Sequence edits in a nanobody designed against an Achromobacter protein

The target was a ferric siderophore reductase C-terminal domain-containing protein from Achromobacter.

Target sequence: MSGGERYPEAGPHYLALRCWGLLIWQPVYLSVIAAHRSAIVPDLSSMTQPVPDDGFIIGYTLDRHEPLRACLRQRMQAAAAQLRNICATFYRELTQVLRVSPRAAESMQADCVLYALLAARHDDSAAANDEARRQATEWMDLLGLQGRSGYLTWQRASLPVIAVDRQVCCHYFRRRDGDYCSTCPKLDLAERIARIDAESAVPA

Starting nanobody, numbered sequentially along the chain: QVQLQESGGGLVQPGGSLRLSCAASGTHAGYAAFGWYRQAPGKERELVASIVWLENKMYAESVEGRFTISRDNVKNTLYLQMNSLKPEDTAMYYCRDGWHFSWGQGTQVTVSS

Here is the predicted structure of the unmutated complex.
């Protein structure tokens, strides 16, 4: 696990959560984005995710196949069933070597789906954000992750803002170069909003 | 399709600071994976910093402690804060969207006395 080798001071919780996030994000993003932005859902059963020494996982391989072509409801159902299977397999394999509580794993999976839904939006409008919120409820039901995550919304100078309301700390603050992430549940709501707004400020 | 536009490069003295920005438009690629790369004359493009979903940040050893990658998921904008700049940091800097395999046009950073 190259991340743990680079930042041993962050401890085993950081390593475990980082590994979990790196395992699940590409399958989740592929499934959710395909379901909402195309007429198909890919079959990820042949998927591989190379893990370079630096731990920067970008890319995957997938065998040629005929993806499911269906209506939105059927695409979401098929994608959710596939994700439940893939994520359960990854969780069992990961917990043979690292400790991740089921609640933390589920909350991070839910967070990941909600981020993927934001990536699947057609634009950044309030209407697109409302649609993402509606779809999140259905995805959480299909995945059995109800209550494990949600969205926050507010206005910044008349611009609509949406962010994932995470429940589990990623422990990034334990790295020698780390701080609380802007969505960290250890921060109160006002501080999270202030940090998110500050990250978006354009230098003069 | 994702369009990337870097900005914030310039001429700076050693020890100075610059903040690079990369604006992503199109399909909200800022939620997947991003990286900053650089290419000095006569050298291959090298990864400088990366950020993957949920604050999974990694840095090249040559810049760790001096550079900070961050992103604004609301605006789909990637940042690279570059402090304590050295002449060796002189290069064309590119952002990359790892999900759509897109590159920006680049922004020049020149560190000279």
């Amino acid at each position: 696990m190259s991340g743990g080798e680079r930042y041993p001071e962050a401890g085993p919780h950081y390593l475990a959560l980082r590994c979990w996030g790196l395992l699940i994000w590409q399958p989740v993003y592929l499934s959710v984005i395909a379901a909402h932005r195309s007429a198909i859902v890919p079959d990820l059963s042949s998927m591989t995710q190379p893990v370079p020494d630096d731990g920067f996982i970008i890319g995957y391989t997938l065998d040629r196949h005929e993806p499911l072509r269906a209506c939105l409801r059927q695409r979401m159902q098929a994608a959710a069933a596939q994700l439940r299977n893939i994520c359960a397999t990854f969780y069992r394999e990961l917990t043979q070597v690292l400790r991740v509580s089921p609640r933390a794993a589920e909350s991070m999976q839910a967070d990941c789906v909600l981020y993927a839904l934001l990536a699947a939006r057609h634009d950044d409008s309030a209407a697109a954000n409302d649609e993402a919120r509606r779809q999140a409820t259905e995805w959480m039901d299909l995945l059995g992750l109800q209550g494990r995550s949600g969205y926050l919304t507010w206005q910044r100078a008349s611009l609509p803002v949406i962010a994932v309301d995470r429940q589990v700390c990623c422990h990034y603050f334990r790295r020698r170069d780390g701080d609380y992430c802007s969505t960290c549940p250890k921060l109160d709501l006002a501080e999270r909003i202030a940090r998110i707004d500050a990250e978006s400020a354009v230098p003069a | 399709q994702v369009q990337l536009q870097e900005s914030g490069g310039g001429l700076v003295q050693p020890g100075g600071s610059l903040r690079l920005s990369c604006a992503a438009s199109g399909t909200h690629a800022g939620y997947a994976a991003f990286g900053w790369y650089r290419q000095a004359p006569g050298k291959e493009r090298e990864l400088v910093a990366s950020i993957v979903w949920l604050e999974n940040k990694m840095y090249a050893e040559s810049v760790e402690g001096r550079f900070t990658i961050s992103r604004d998921n609301v605006k789909n904008t990637l940042y690279l804060q570059m402090n304590s700049l050295k002449p060796e940091d002189t290069a064309m800097y590119y952002c990359r969207d790892g999900w759509h395999f897109s590159w920006g046009q680049g922004t020049q950073v020149t560190v000279s006395s």

None of these binders was made or assayed, and all structures and binding outcomes were computed predictions.

1. The edit N56→E replaced a CDR2 asparagine that lay against target L22. Following it, the binder was predicted to bind about as tightly as the starting design, which remained the reference (the best design so far). The glutamate formed a hydrogen bond to target Y14 and salt bridges with target R18 and R175, gains perhaps offset by the cost of desolvating its charge.

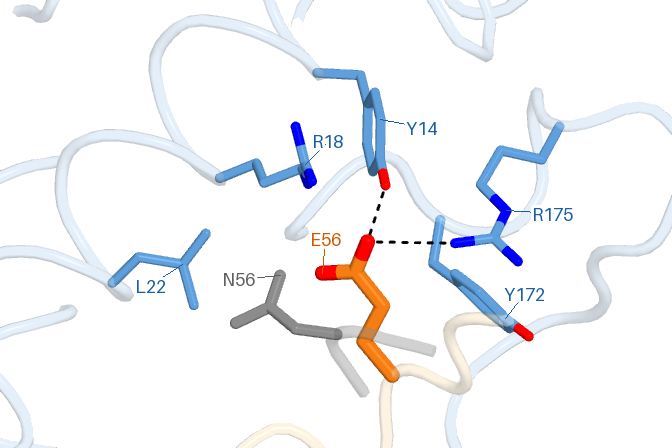
N56→E, with the old side chain in gray, the new one in orange and target Y14, R18, L22, Y172 and R175 in blue. Here and below, any dashes link polar atoms that lie close in one sampled model; the text follows the consensus of the predictions, so the two can differ.

2. In CDR2, S50→I enlarged a serine that touched target F56. In the model, this left the binder no better or worse at binding. Isoleucine also met target F56, but binder L47 no longer did, suggesting that one hydrophobic contact had been traded for another.

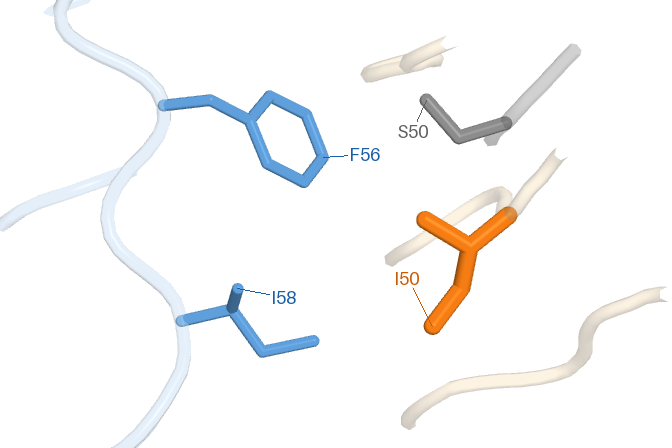
S50→I beside target F56 and I58.

3. Y31→Q altered a CDR1 tyrosine that rested on target L118 and A119 and hydrogen-bonded through its backbone to target Y29. The edit was a predicted loss for binding. Glutamine retained only the contact with A119, so the ring probably both covered this nonpolar patch and positioned the loop.

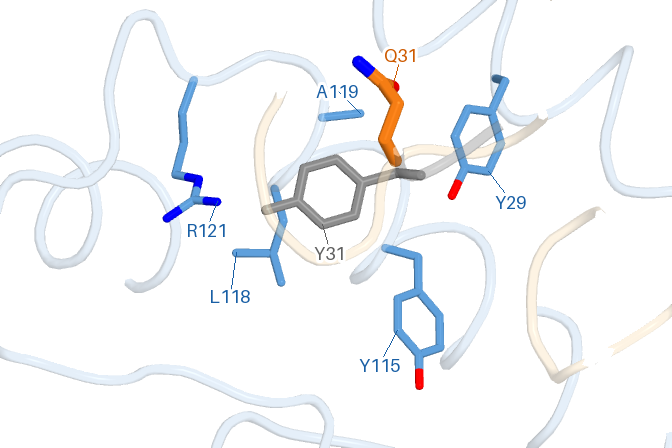
Y31→Q among target Y29, Y115, L118, A119 and R121.

4. I51→V shortened a CDR2 residue that had no lasting contact with the target. The computed result for binding was parity with the reference. Valine likewise stayed off the target, and the missing methylene apparently mattered little.

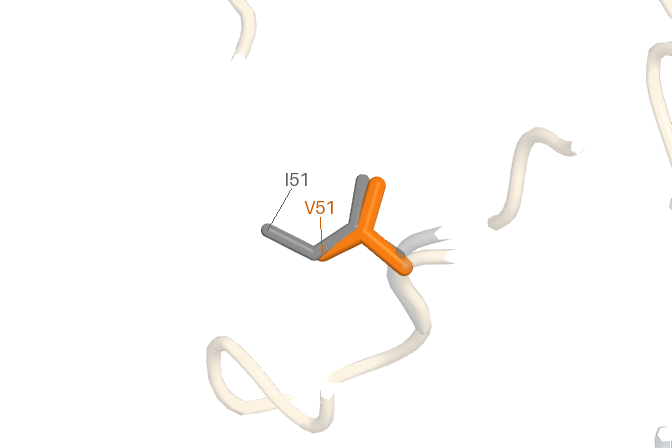
I51→V, with no target residue near enough to be drawn.

5. N56→V placed a β-branched side chain where the CDR2 asparagine had met target L22. The resulting binder was expected to bind far less tightly than the reference. It could not be placed reliably on the target, so its contacts were unknown. Since glutamate had been tolerated, the position may need polarity, or a backbone shape that valine disfavors.

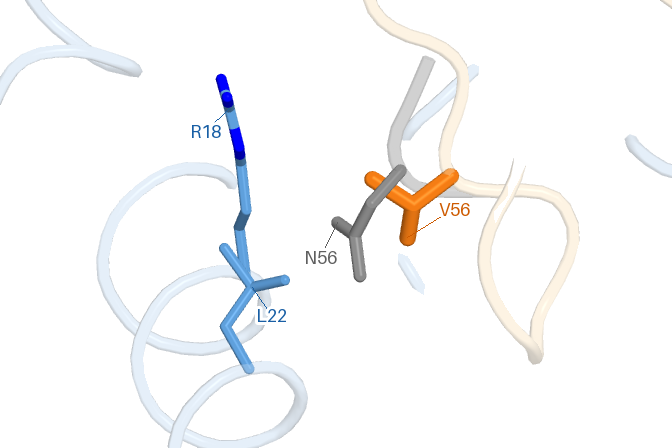
N56→V near target R18 and L22.

6. A33→S added a hydroxyl to a CDR1 alanine seated against target W25 and I58. In the model, this appeared to leave the binder worse at binding. No trustworthy bound arrangement emerged, but a polar group plausibly fitted poorly between these hydrophobic side chains.

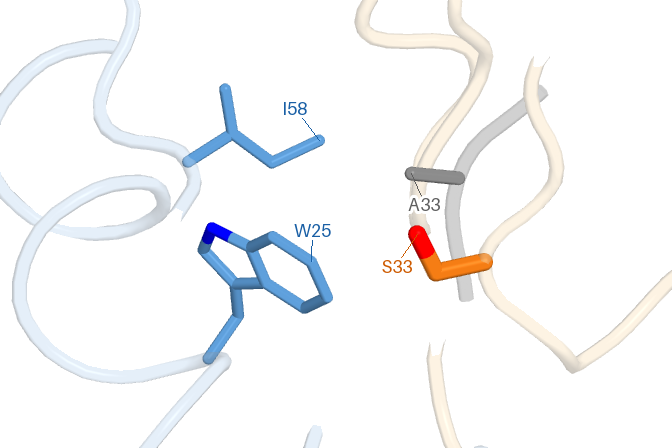
A33→S beside target W25 and I58.

7. Y59→N removed the ring of a CDR2 residue whose backbone hydrogen-bonded to target R6. The edit was predicted to be binding-neutral. That bond survived, which may explain the tolerance, although binder E64 lost its polar links to target Y7 and R176.

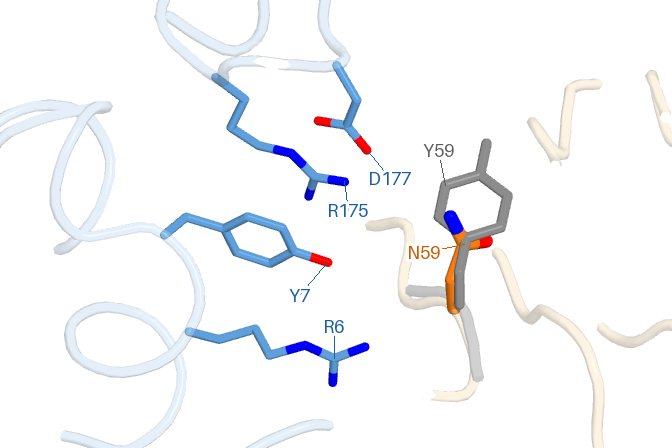
Y59→N with target R6, Y7, R175 and D177.

8. Y31→E/A33→Y changed the CDR1 tyrosine lying on target L118 and A119 and the alanine lying on target W25 and I58. The computed outcome was a large loss of binding relative to the reference. The binder's placement was uncertain. Charge on a nonpolar patch and crowding at the alanine's site were both plausible causes, which this trial could not separate.

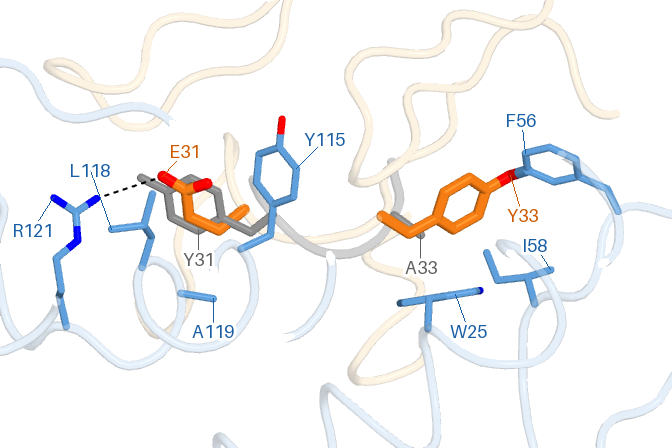
Y31→E/A33→Y with target residues including W25, F56, I58, L118 and A119.

9. R96→F replaced a CDR3 arginine that made no consistent contact with the target. Following this edit, the binder was predicted to bind more tightly, and it became the reference. The phenylalanine settled against target F56 and I58, and binder F101 also reached target I58. A nonpolar side chain probably suited this hydrophobic surface better than a charged one.

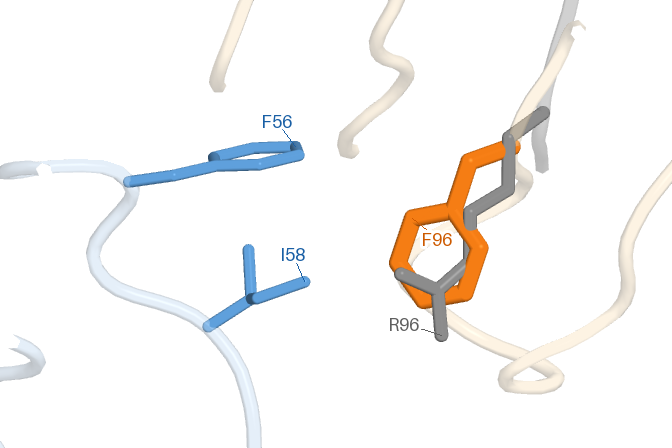
R96→F beside target F56 and I58.

10. A29→T/E55→N changed a CDR1 alanine that grazed target Y29 and A119 and a CDR2 glutamate that leaned on target C181. In the model, the pair left the binder much worse at binding. The threonine found no stable partner, the asparagine only brushed target Y172 and C181, and binder Y37 and F96 both parted from target F56. These distant losses suggested a shift of the binder, attributable to neither edit alone.

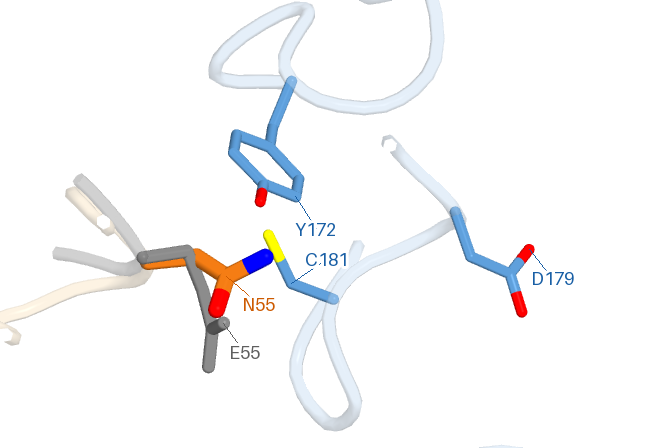
E55→N near target Y172, D179 and C181.

11. I51→M put a longer, more flexible side chain at a CDR2 position that did not engage the target. It was a predicted gain for binding and joined R96→F in the reference. Methionine made no persistent target contact either. Elsewhere, binder H28 gained a hydrogen bond to the backbone of target L118, binder V74 reached target V161, and binder Y31 left target L118. The benefit was presumably indirect, perhaps through internal repacking that the shorter valine could not provide.

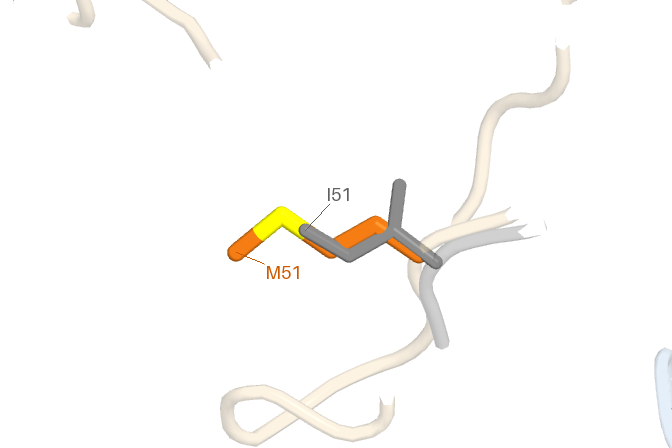
I51→M, with no target residue within drawing range.

12. N56→P replaced the CDR2 asparagine, which in this reference touched target L22 and hydrogen-bonded to target R18. For binding, the prediction was a large loss. The model yielded no dependable complex. Proline, like valine, is nonpolar and restricts the backbone, and either property could account for their shared effect.

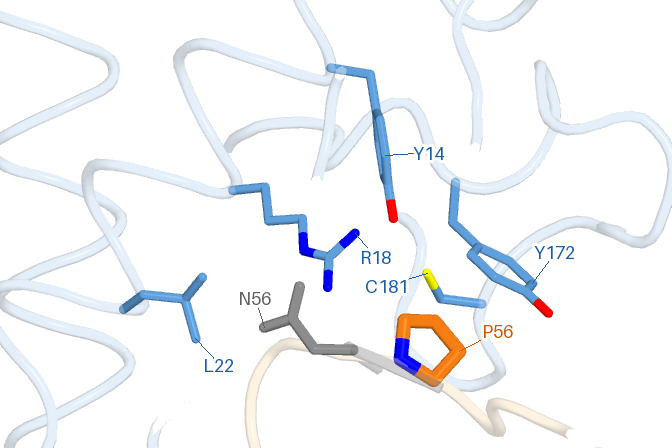
N56→P among target Y14, R18, L22, Y172 and C181.

13. F101→G removed a CDR3 side chain that touched target I58. Afterwards, the binder was expected to bind about as tightly as the reference, which was retained. Glycine had no lasting target contact, and target I58 lost binder F96 but gained binder A33. The ring at position 101 thus seemed dispensable.

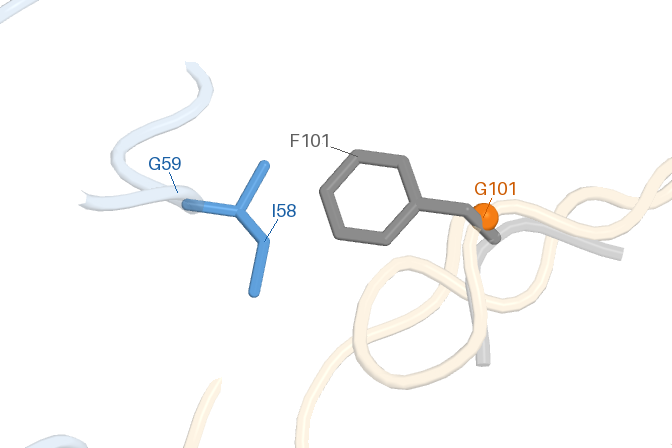
F101→G near target I58 and G59.

14. W53→Y/Y59→I altered two CDR2 residues: a tryptophan enclosed by target G21, I24, W25, M108, D111, C112 and Y115, and the tyrosine whose backbone bonded to target R6. In the model, the pair left the binder worse at binding. The new Y53 touched target Y29 but did not reach I24, M108 or D111, while binder I59 kept the backbone bond. Poorer filling of the pocket was a plausible cause, though neither edit was tried alone.

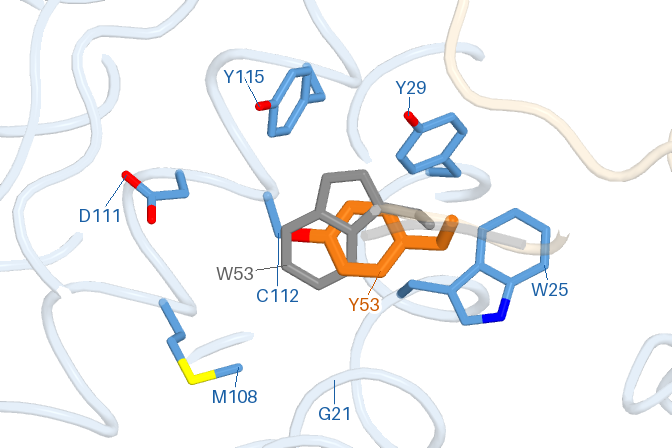
W53→Y among target G21, W25, Y29, M108, D111, C112 and Y115.

15. H28→R/F96→L changed a CDR1 histidine, which bonded to the backbone of target L118 and touched target A119, R121 and D123, together with the CDR3 phenylalanine on target F56 and I58. The pair was a large predicted gain for binding and entered the reference. The arginine formed a salt bridge with target D124, despite the like charge of target R121 nearby, while the leucine only skimmed target F56 and I58. Binder Y31 recovered its contacts with target Y29, L118 and A119. Better seating of CDR1 may have underlain the gain, but the contribution of each edit was unresolved.

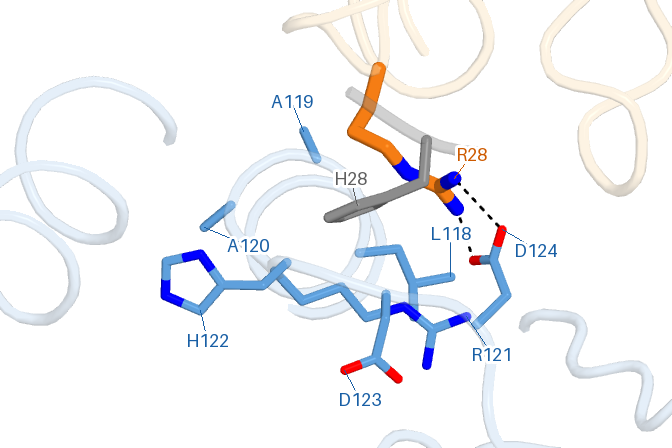
H28→R alongside target residues L118 to D124.

16. Y59→K introduced a positive charge at the CDR2 position whose backbone bonded to target R6. Computed binding fell far below that of the reference. Lysine kept that bond and added a salt bridge with target D177, but binder Y31 lost its hold on target Y29, L118 and A119. The new ion pair may have tilted the binder at the expense of CDR1.

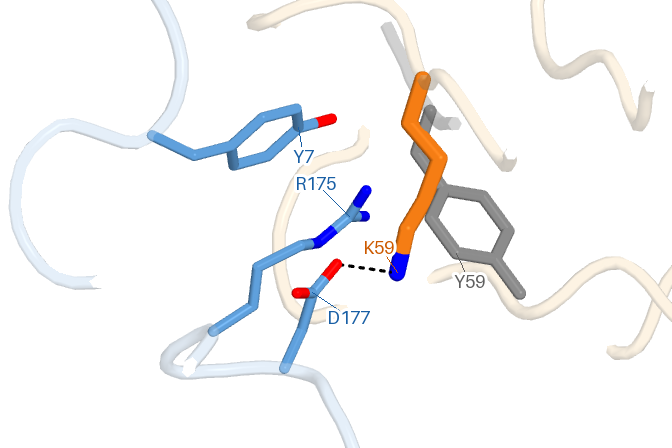
Y59→K near target Y7, R175 and D177.

17. Y59→F removed only the hydroxyl from the same tyrosine, the backbone partner of target R6. With this edit, the binder was predicted to bind about as tightly as the reference, which stayed unchanged. The backbone bond persisted, probably explaining the tolerance. In the framework, binder D72 gained a salt bridge with target R156 and binder V74 touched target V161, without evident benefit.

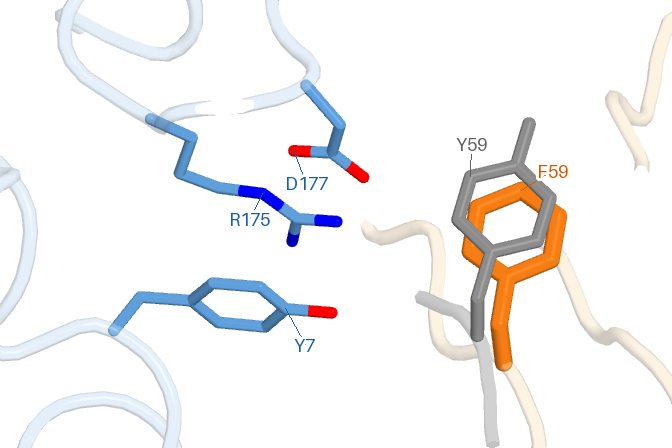
Y59→F near target Y7, R175 and D177.

The best design overall came from trial 15. It carried H28→R/I51→M/R96→L relative to the start and was predicted to bind far more tightly, with a confidently modelled interface.

Final sequence: QVQLQESGGGLVQPGGSLRLSCAASGTRAGYAAFGWYRQAPGKERELVASMVWLENKMYAESVEGRFTISRDNVKNTLYLQMNSLKPEDTAMYYCLDGWHFSWGQGTQVTVSS

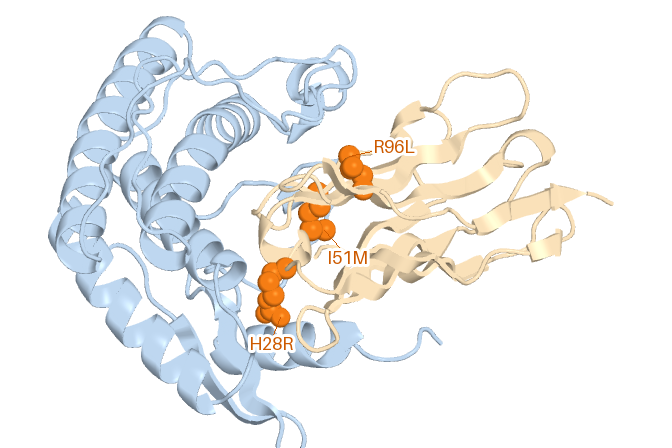
The whole final complex, with the target in pale blue, the binder in pale orange and the side chains that differ from the start as orange spheres.

Taken together, the predictions favored a hydrophobic center with charged partners at its edges. Binder W53 filled the pocket between the target helices bearing W25 and Y115, and binder Y31 covered target L118 and A119. Binder W99, which was never varied, lay along the target helix from W25 to I33. At the edges, binder R28 paired with target D124, and the unedited binder E64 with target R6 and R176. The models also preferred alanine at binder position 33, methionine at 51, asparagine or glutamate at 56, and a nonpolar residue at 96 facing target F56 and I58, although leucine there was assessed only together with R28.

The predictions argued against polar replacements for binder Y31 or A33, valine or proline at 56, and the combinations A29→T/E55→N and W53→Y/Y59→I. Binder position 101 tolerated glycine, and position 59 accepted asparagine or phenylalanine but not lysine. An added salt bridge did not guarantee better predicted binding, and the most favored design kept its aromatic residues at 31, 53 and 99 seated on the target.